Mutating a nanobody against bis(5'-nucleosyl)-tetraphosphatase

The target is bis(5'-nucleosyl)-tetraphosphatase [asymmetrical]: MPEIREKSCGIVLVNRGENDDSEVKFLLLHYPQGHFDFAKGHIEAGETELETAARELQEETGISEIEFYEGFREKISYQFRYEGKMIYKDVYFFIAETHETNVVLSHEHQGSGWFAYEEARKKITFDQSRKVLEKAHEYLVK

The starting nanobody, numbered sequentially along its chain, is: EVQLVESGGGVVQPGGSLRLSCVASRILVSERLIAWYRQTPGNQRDWLATIFSDGRKNYADSVKGRFTVSRDNAKNTVYLQMNSLRPEDTALYYCRDEEIEYWGQGTLVTVSS

A model of the two together, with the target as the first chain:
Amino acid sequence: MPEIREKSCGIVLVNRGENDDSEVKFLLLHYPQGHFDFAKGHIEAGETELETAARELQEETGISEIEFYEGFREKISYQFRYEGKMIYKDVYFFIAETHETNVVLSHEHQGSGWFAYEEARKKITFDQSRKVLEKAHEYLVK
Amino acid sequence: EVQLVESGGGVVQPGGSLRLSCVASRILVSERLIAWYRQTPGNQRDWLATIFSDGRKNYADSVKGRFTVSRDNAKNTVYLQMNSLRPEDTALYYCRDEEIEYWGQGTLVTVSS
């Protein structure tokens, strides 16, 4: 059976606020279909993983002023059949911080929001994305 | 591995009804977010309806009140009930798992007198 491998990259984007009491907030996008998830998308020819993640974030939200954290790279994998082929899809997530909290959504999205960890965890629709959030939170709190 | 197969398309008169089926394998529709879309030639695919794992449903304004999404967990199938069909509803209809984001082959609906 022919095999196809696809790769996407996405960002757990955080904002730390202006003072010591501020909780870390996580960006979630509210998709028109009704679910909440991170910004992500397919890698393009010639891009690195980080370039892909930054480009997709900018395209979906208008945010471009970010700084990636080191040492966080989490994978979600799917396997499925399409037109007699096996498709293997991997999505790699990174953490980045921004001070640019104003989101300019593409027309595709219903909205967005910055959520503290527990609210973000409740809002995320897919279990695998929730696990990525949980690992990002663990990374952030050491 | 995961597969979604659409069926139930056909030719129907204006004002008629059809029920489309989306049969899943290797996943449980009760645990997934499944959406219906349609496409006319030369245009992008339009989102129509979503059913969540907990049974919540969302609809695009263009079909609200005429289309109903539902599922039968025992048959591992998601349905799109289409009532009061109009010639503008003529399209190729797709179901999609919104986490995986892959398209099936679709099923054709033609509304004509």
């Amino acid at each position: 059976m022919p095999e196809i491998r696809e790769k996407s990259c996405g960002i757990v984007l955080v904002n730390r606020g202006e003072n010591d009491d501020s909780e870390v907030k996580f960006l979630l996008l509210h998709y028109p279909q009704g679910h909440f998830d991170f910004a992500k998308g397919h890698i393009e020819a010639g891009e690195t993983e980080l370039e892909t993640a930054a480009r997709e974030l900018q395209e979906e939200t208008g945010i471009s002023e970010i700084e990636f954290y080191e040492g966080f790279r989490e994978k979600i994998s799917y396997q499925f059949r399409y037109e007699g082929k096996m498709i293997y899809k991997d999505v790699y997530f990174f953490i980045a911080e921004t001070h640019e909290t104003n989101v300019v959504l593409s027309h595709e999205h219903q909205g967005s929001g910055w959520f503290a960890y527990e609210e973000a965890r409740k809002k995320i629709t897919f279990d695998q994305s929730r696990k990525v959030l949980e690992k990002a939170h663990e990374y952030l709190v050491k | 591995e995961v597969q979604l197969v659409e069926s139930g398309g056909g030719v129907v008169q204006p004002g008629g009804s059809l029920r489309l089926s989306c049969v899943a394998s290797r996943i449980l529709v009760s645990e997934r977010l499944i959406a219906w879309y349609r496409q006319t030639p030369g245009n992008q695919r339009d989102w129509l309806a979503t059913i969540f794992s907990d049974g919540r449903k969302n609809y695009a304004d263009s079909v609200k009140g005429r289309f109903t999404v539902s599922r039968d967990n025992a048959k591992n199938t998601v349905y799109l009930q289409m009532n009061s069909l109009r010639p503008e509803d003529t399209a190729l209809y797709y179901c999609r798992d919104e986490e995986i984001e892959y398209w099936g082959q679709g099923t054709l609906v033609t509304v004509s007198s």

Every structure and every effect on binding here is a computer prediction, not a measurement.

The first variant is Thr50Ser, in the binder's CDR2, and predicted affinity is about the same. Serine keeps threonine's hydrogen bond to the backbone of target Gln33 but no longer rests against that residue, so the missing methyl group seems dispensable. The starting design stays.

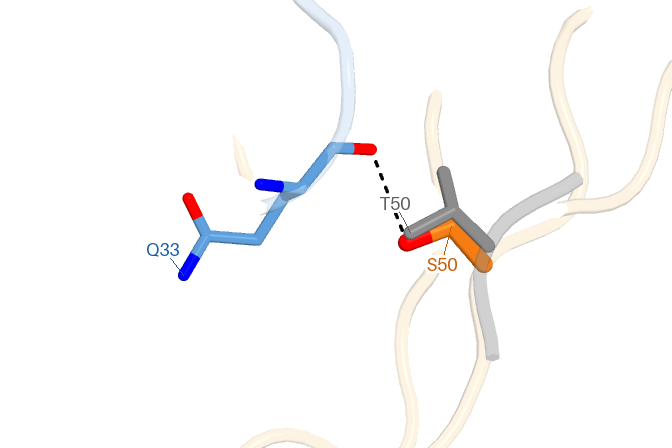
Thr50Ser beside target Gln33, with the old side chain gray, the new one orange and target residues blue. These views use one predicted model apiece and draw its polar contacts as dashes; only those that persist from model to model count as bonds in the text.

With Thr50Ser/Phe52Leu, both in CDR2, predicted affinity rises sharply. Leu52 sits against target Gly34 as phenylalanine did, while Ser50 and the binder's Leu33 both touch target Gln33. Since Thr50Ser alone changes little, Phe52Leu makes the difference, at least alongside serine. Perhaps the smaller side chain lets this target loop settle closer. This becomes the best design so far.

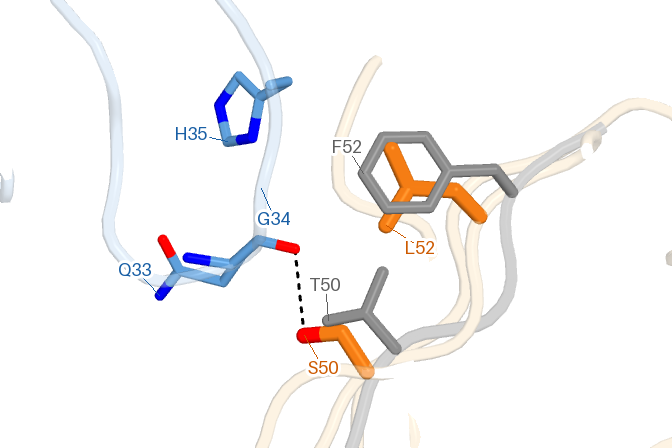
Thr50Ser/Phe52Leu with target Gln33, Gly34 and His35.

Leu33Asp/Glu101Lys changes CDR1 and CDR3, and predicted affinity falls steeply. Leu33 lay against target Gln33, His35 and Phe126, and Glu101 formed a salt bridge with target Lys89. The variant cannot be placed reliably. A charge against aromatic rings and a lysine facing a lysine are both plausible causes.

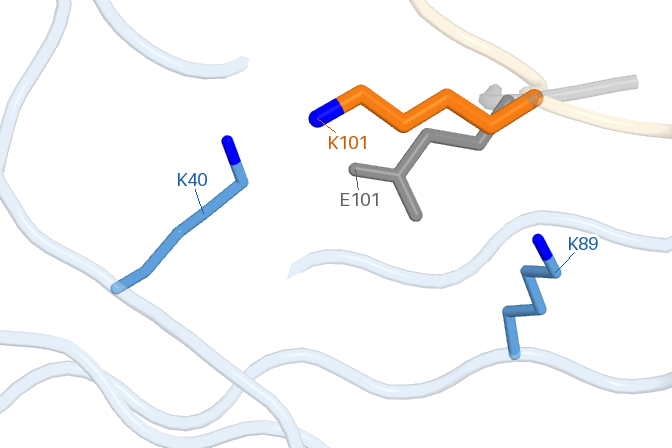
Glu101Lys overlaid on the earlier pose, with target Lys40 and Lys89.

Glu99His, in CDR3, lowers predicted affinity. Histidine still touches target Phe126 but loses glutamate's contact and hydrogen bond with target Tyr78. The binder's Ile100 also lets go of target Phe80 and Lys89, suggesting that Glu99 helps position the loop.

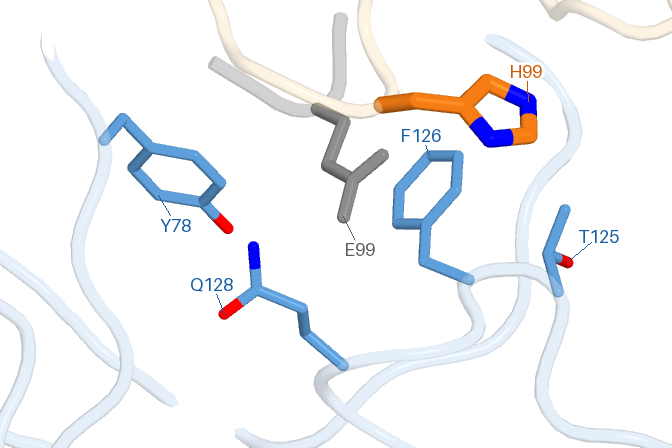
Glu99His with target Tyr78, Thr125, Phe126 and Gln128.

For Ser50Asp/Glu99Asp, predicted affinity is much lower, and no dependable binding arrangement emerges. Aspartate at 50 cannot normally donate a hydrogen bond to the target's Gln33 backbone, and at 99 it may be too short to reach target Tyr78. Either could be responsible.

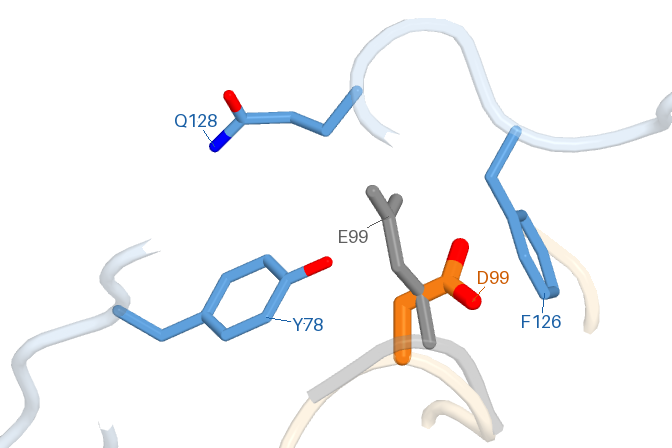
Glu99Asp overlaid on the earlier pose, with target Tyr78, Phe126 and Gln128.

Next is Lys57Thr, in CDR2, and predicted affinity rises. Neither side chain touches the target consistently, and the binder's Leu33 loses its contact with target Gln33, so the contacts do not explain the gain. Thr57 joins Ser50 and Leu52 in the best design so far.

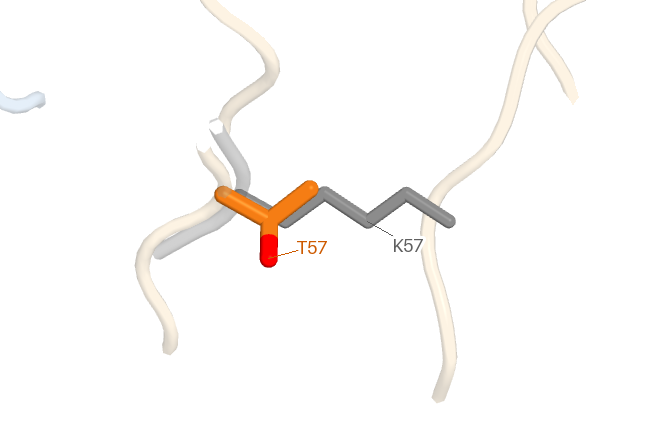
Lys57Thr, with no target residue near enough to draw.

Ser50Asp/Glu99Gly brings a large fall in predicted affinity. The binder's position is again uncertain. Glycine removes the side chain that reached target Tyr78 and Phe126, but aspartate again replaces the serine bonded to target Gln33, so the blame cannot be divided.

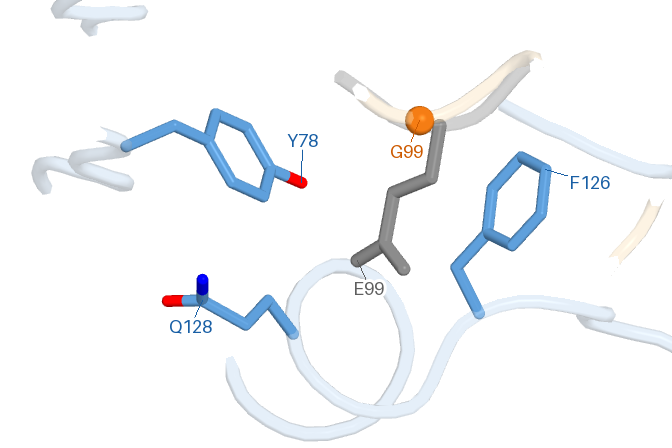
Glu99Gly overlaid on the earlier pose, with target Tyr78, Phe126 and Gln128.

With Leu52Arg, predicted affinity is far lower. Leucine sat against target Gly34, whereas arginine only grazes it. Glycine has no side chain to pair with a charge, and a compact nonpolar group probably covers it better.

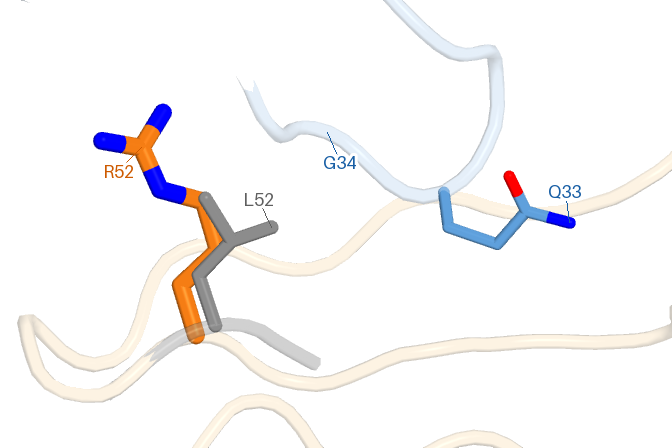
Leu52Arg with target Gln33 and Gly34.

Asn58Ile, also in CDR2, makes predicted affinity fall. Asparagine only brushed target Pro32, Gln33, Gly34 and Gln110. Isoleucine presses against Gln33, but the binder's Ser50, Leu52 and Ile100 lose their packing with target Gln33, Gly34 and Phe80, respectively. The branched side chain may make its contact at the others' expense.

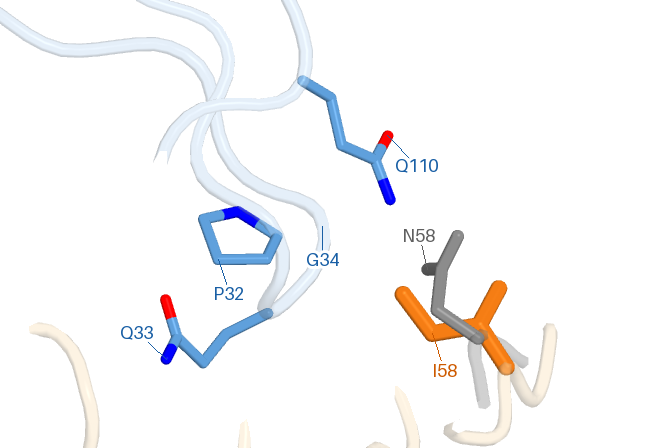
Asn58Ile with target Pro32, Gln33, Gly34 and Gln110.

For Ile100Phe, in CDR3, predicted affinity is higher. Isoleucine touched target Tyr78 and Phe80, with a backbone hydrogen bond to Lys89. Phenylalanine instead lies against Tyr78 and Gln128, where its flat ring may fit better. The binder shifts around it: Glu99 trades target Tyr78 for the backbone of Gln128, and framework Arg45 gains a contact with target Tyr82 and a salt bridge to Glu83. Phe100 is carried into the best design so far.

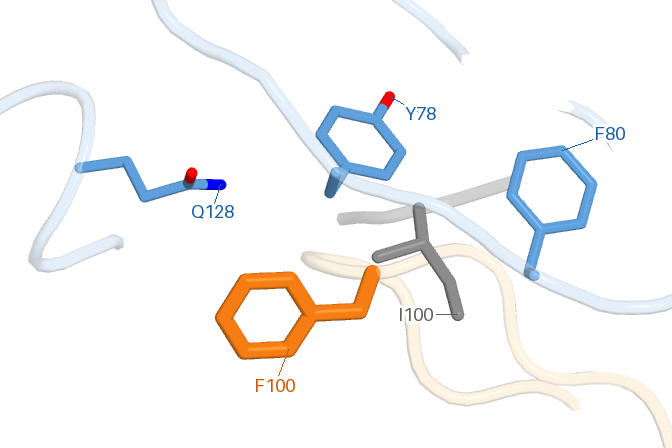
Ile100Phe with target Tyr78, Phe80 and Gln128.

Predicted affinity drops a long way with Glu99Val. Glutamate now hydrogen bonds to the backbone of target Asp127 and Gln128, at the start of a helix, where exposed NH groups typically welcome a negative charge. Valine keeps only the contact with target Phe126, which suggests that the polar bonds matter.

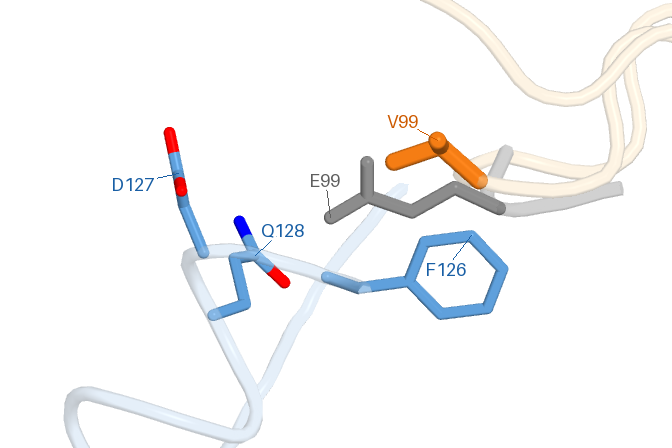
Glu99Val with target Phe126, Asp127 and Gln128.

Leu33Ile/Glu101Asp gives a much lower predicted affinity. Leu33 touched target His35 and Phe126, while Glu101 lay along target Tyr78 and Phe80, bonding to Tyr78 and pairing with Lys89. The variant finds no trustworthy placement. Both mutations preserve chemistry, so shape or reach may matter at one or both positions.

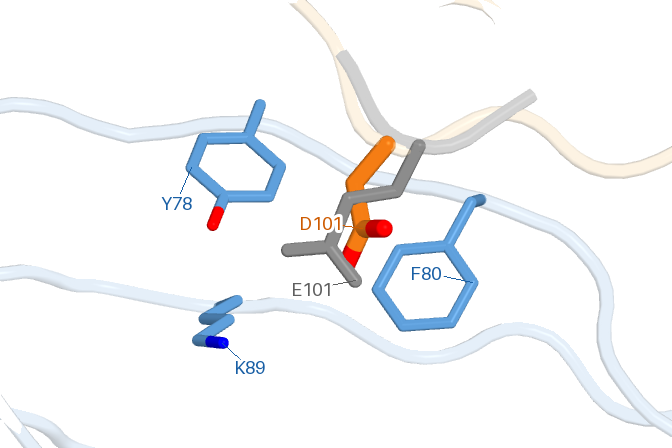
Glu101Asp with target Tyr78, Phe80 and Lys89.

With Val29Ile/Phe100Ile, predicted affinity falls. Position 29, in CDR1, has no lasting target contact either way. Ile100 recovers its old contacts with target Phe80 and Lys89, but the binder loses Arg45's hold on target Tyr82 and Glu83 and Asn58's hydrogen bond to target Gln110. This fits the earlier gain from Phe100, though Val29Ile may contribute.

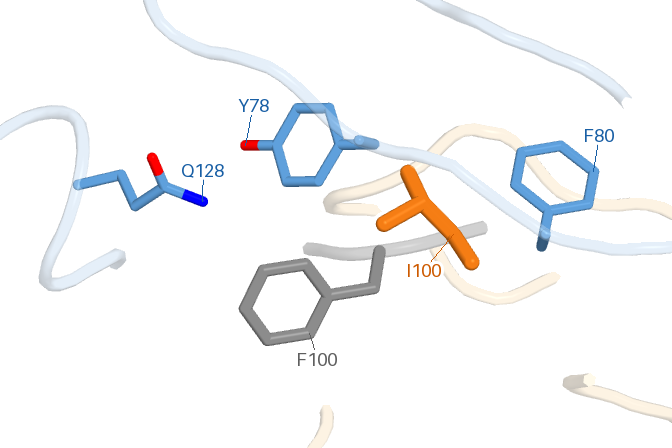
Phe100Ile with target Tyr78, Phe80 and Gln128.

Leu33Arg sends predicted affinity sharply down. The binder adopts a different pose, in which arginine makes no stable target contact. The His35 and Phe126 rings that leucine covered on the target seem a poor home for a long, charged side chain.

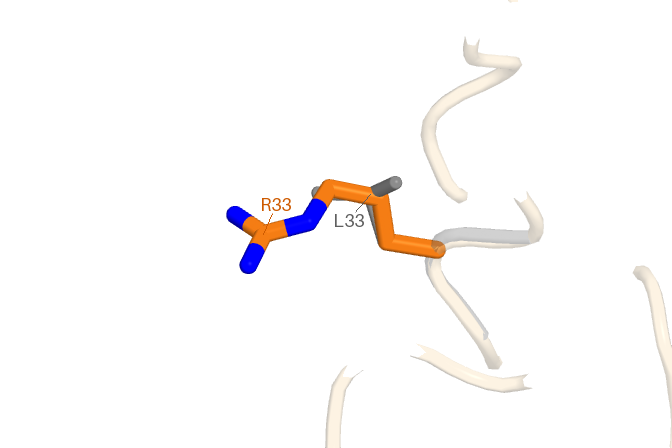
Leu33Arg with the old binder overlaid on the new pose and no target residue near enough to draw.

Under Leu33Met, predicted affinity is essentially unchanged. Methionine, flexible and nonpolar, keeps the contacts with target His35 and Phe126 and adds Gln33. Possibly offsetting this, the binder's Tyr37 loses its hydrogen bond to Gln33, Arg45 loses its salt bridge, and Glu99 comes near the like charge of target Asp127. Leucine stays.

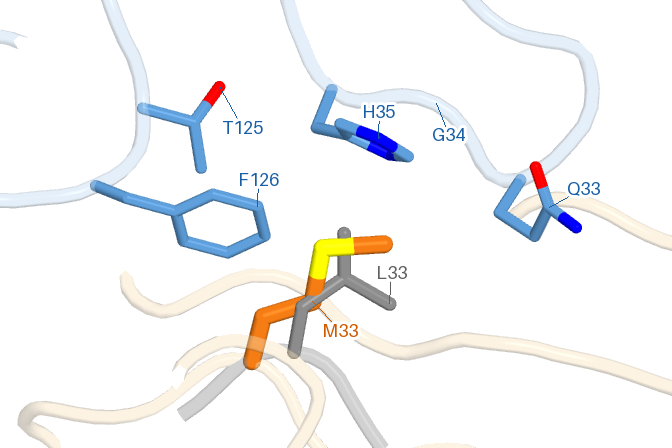
Leu33Met with target Gln33, Gly34, His35, Thr125 and Phe126.

Predicted affinity is much lower for Leu33Asn, which has no clear bound position. Asparagine is close to leucine in size but polar, so the target's His35 and Phe126 appear to need a hydrophobic partner.

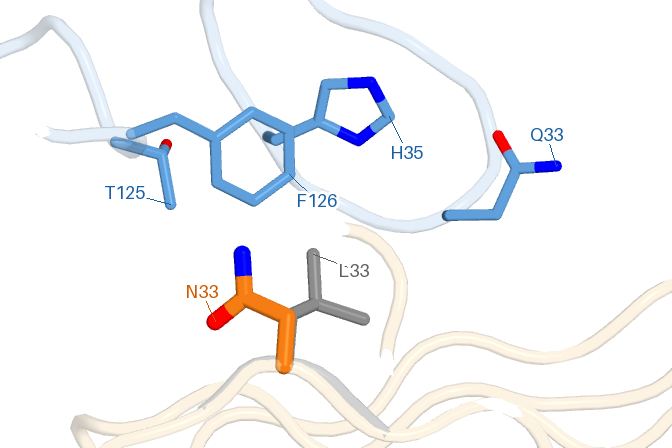
Leu33Asn overlaid on the earlier pose, with target Gln33, His35, Thr125 and Phe126.

Glu98Arg, in CDR3, lowers predicted affinity substantially. Glutamate only skimmed target Gln33 and Phe126. Arginine reaches His35 and Phe126, while the binder's Tyr37 loses its hydrogen bond to Gln33. The larger, positive side chain may intrude on the patch that Leu33 already covers.

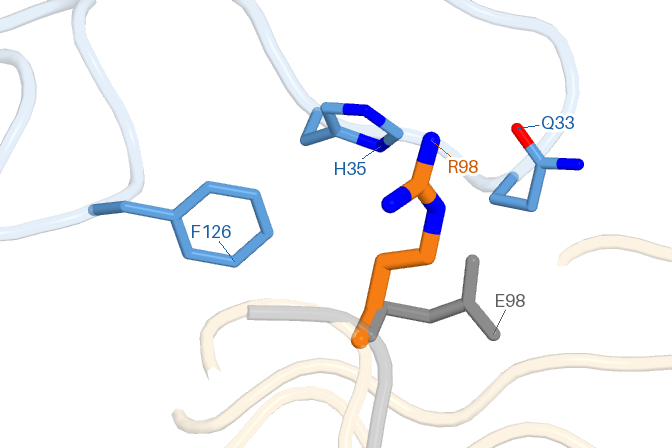
Glu98Arg with target Gln33, His35 and Phe126.

The best design overall is Thr50Ser/Phe52Leu/Lys57Thr/Ile100Phe, with a confidently modelled interface and a far higher predicted affinity than the start: EVQLVESGGGVVQPGGSLRLSCVASRILVSERLIAWYRQTPGNQRDWLASILSDGRTNYADSVKGRFTVSRDNAKNTVYLQMNSLRPEDTALYYCRDEEFEYWGQGTLVTVSS

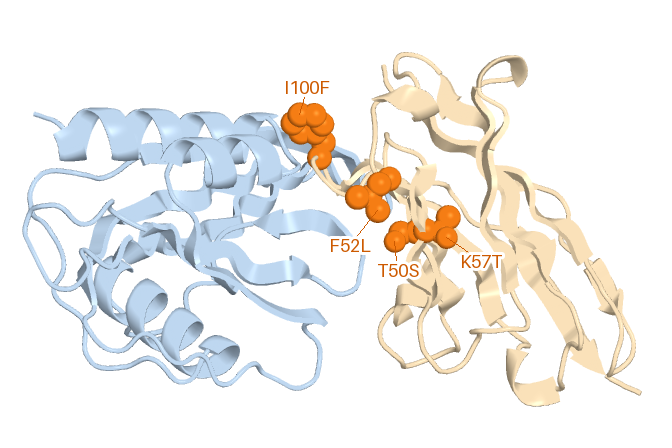
The whole final complex, with the target pale blue, the binder pale orange and the mutated side chains as orange spheres.

Around the target's Pro32 to Gly34 loop, the predictions favor modest side chains on the binder: serine or threonine at 50 to bond to the Gln33 backbone, leucine at 52 over Gly34, and asparagine at 58 to reach Gln33 and Gln110. Framework Tyr37 and Trp47 also hold this loop. The target's His35 and Phe126 call for leucine or methionine at binder position 33, and threonine is preferred to lysine at 57 for reasons that remain unclear.

In CDR3, the predictions favor Glu99 against the target's Asp127 and Gln128 backbone, Phe100 against Tyr78 and Gln128, and keeping Glu101 paired with Lys89. Framework Arg45 extends the interface to target Tyr82 and Glu83. They argue against polar or charged residues at binder position 33, arginine at 52 or 98, isoleucine at 58, and histidine or valine at 99. Aspartate at 50, aspartate or glycine at 99, isoleucine at 33 and replacements for Glu101 also warrant caution, although they appear only in paired mutations.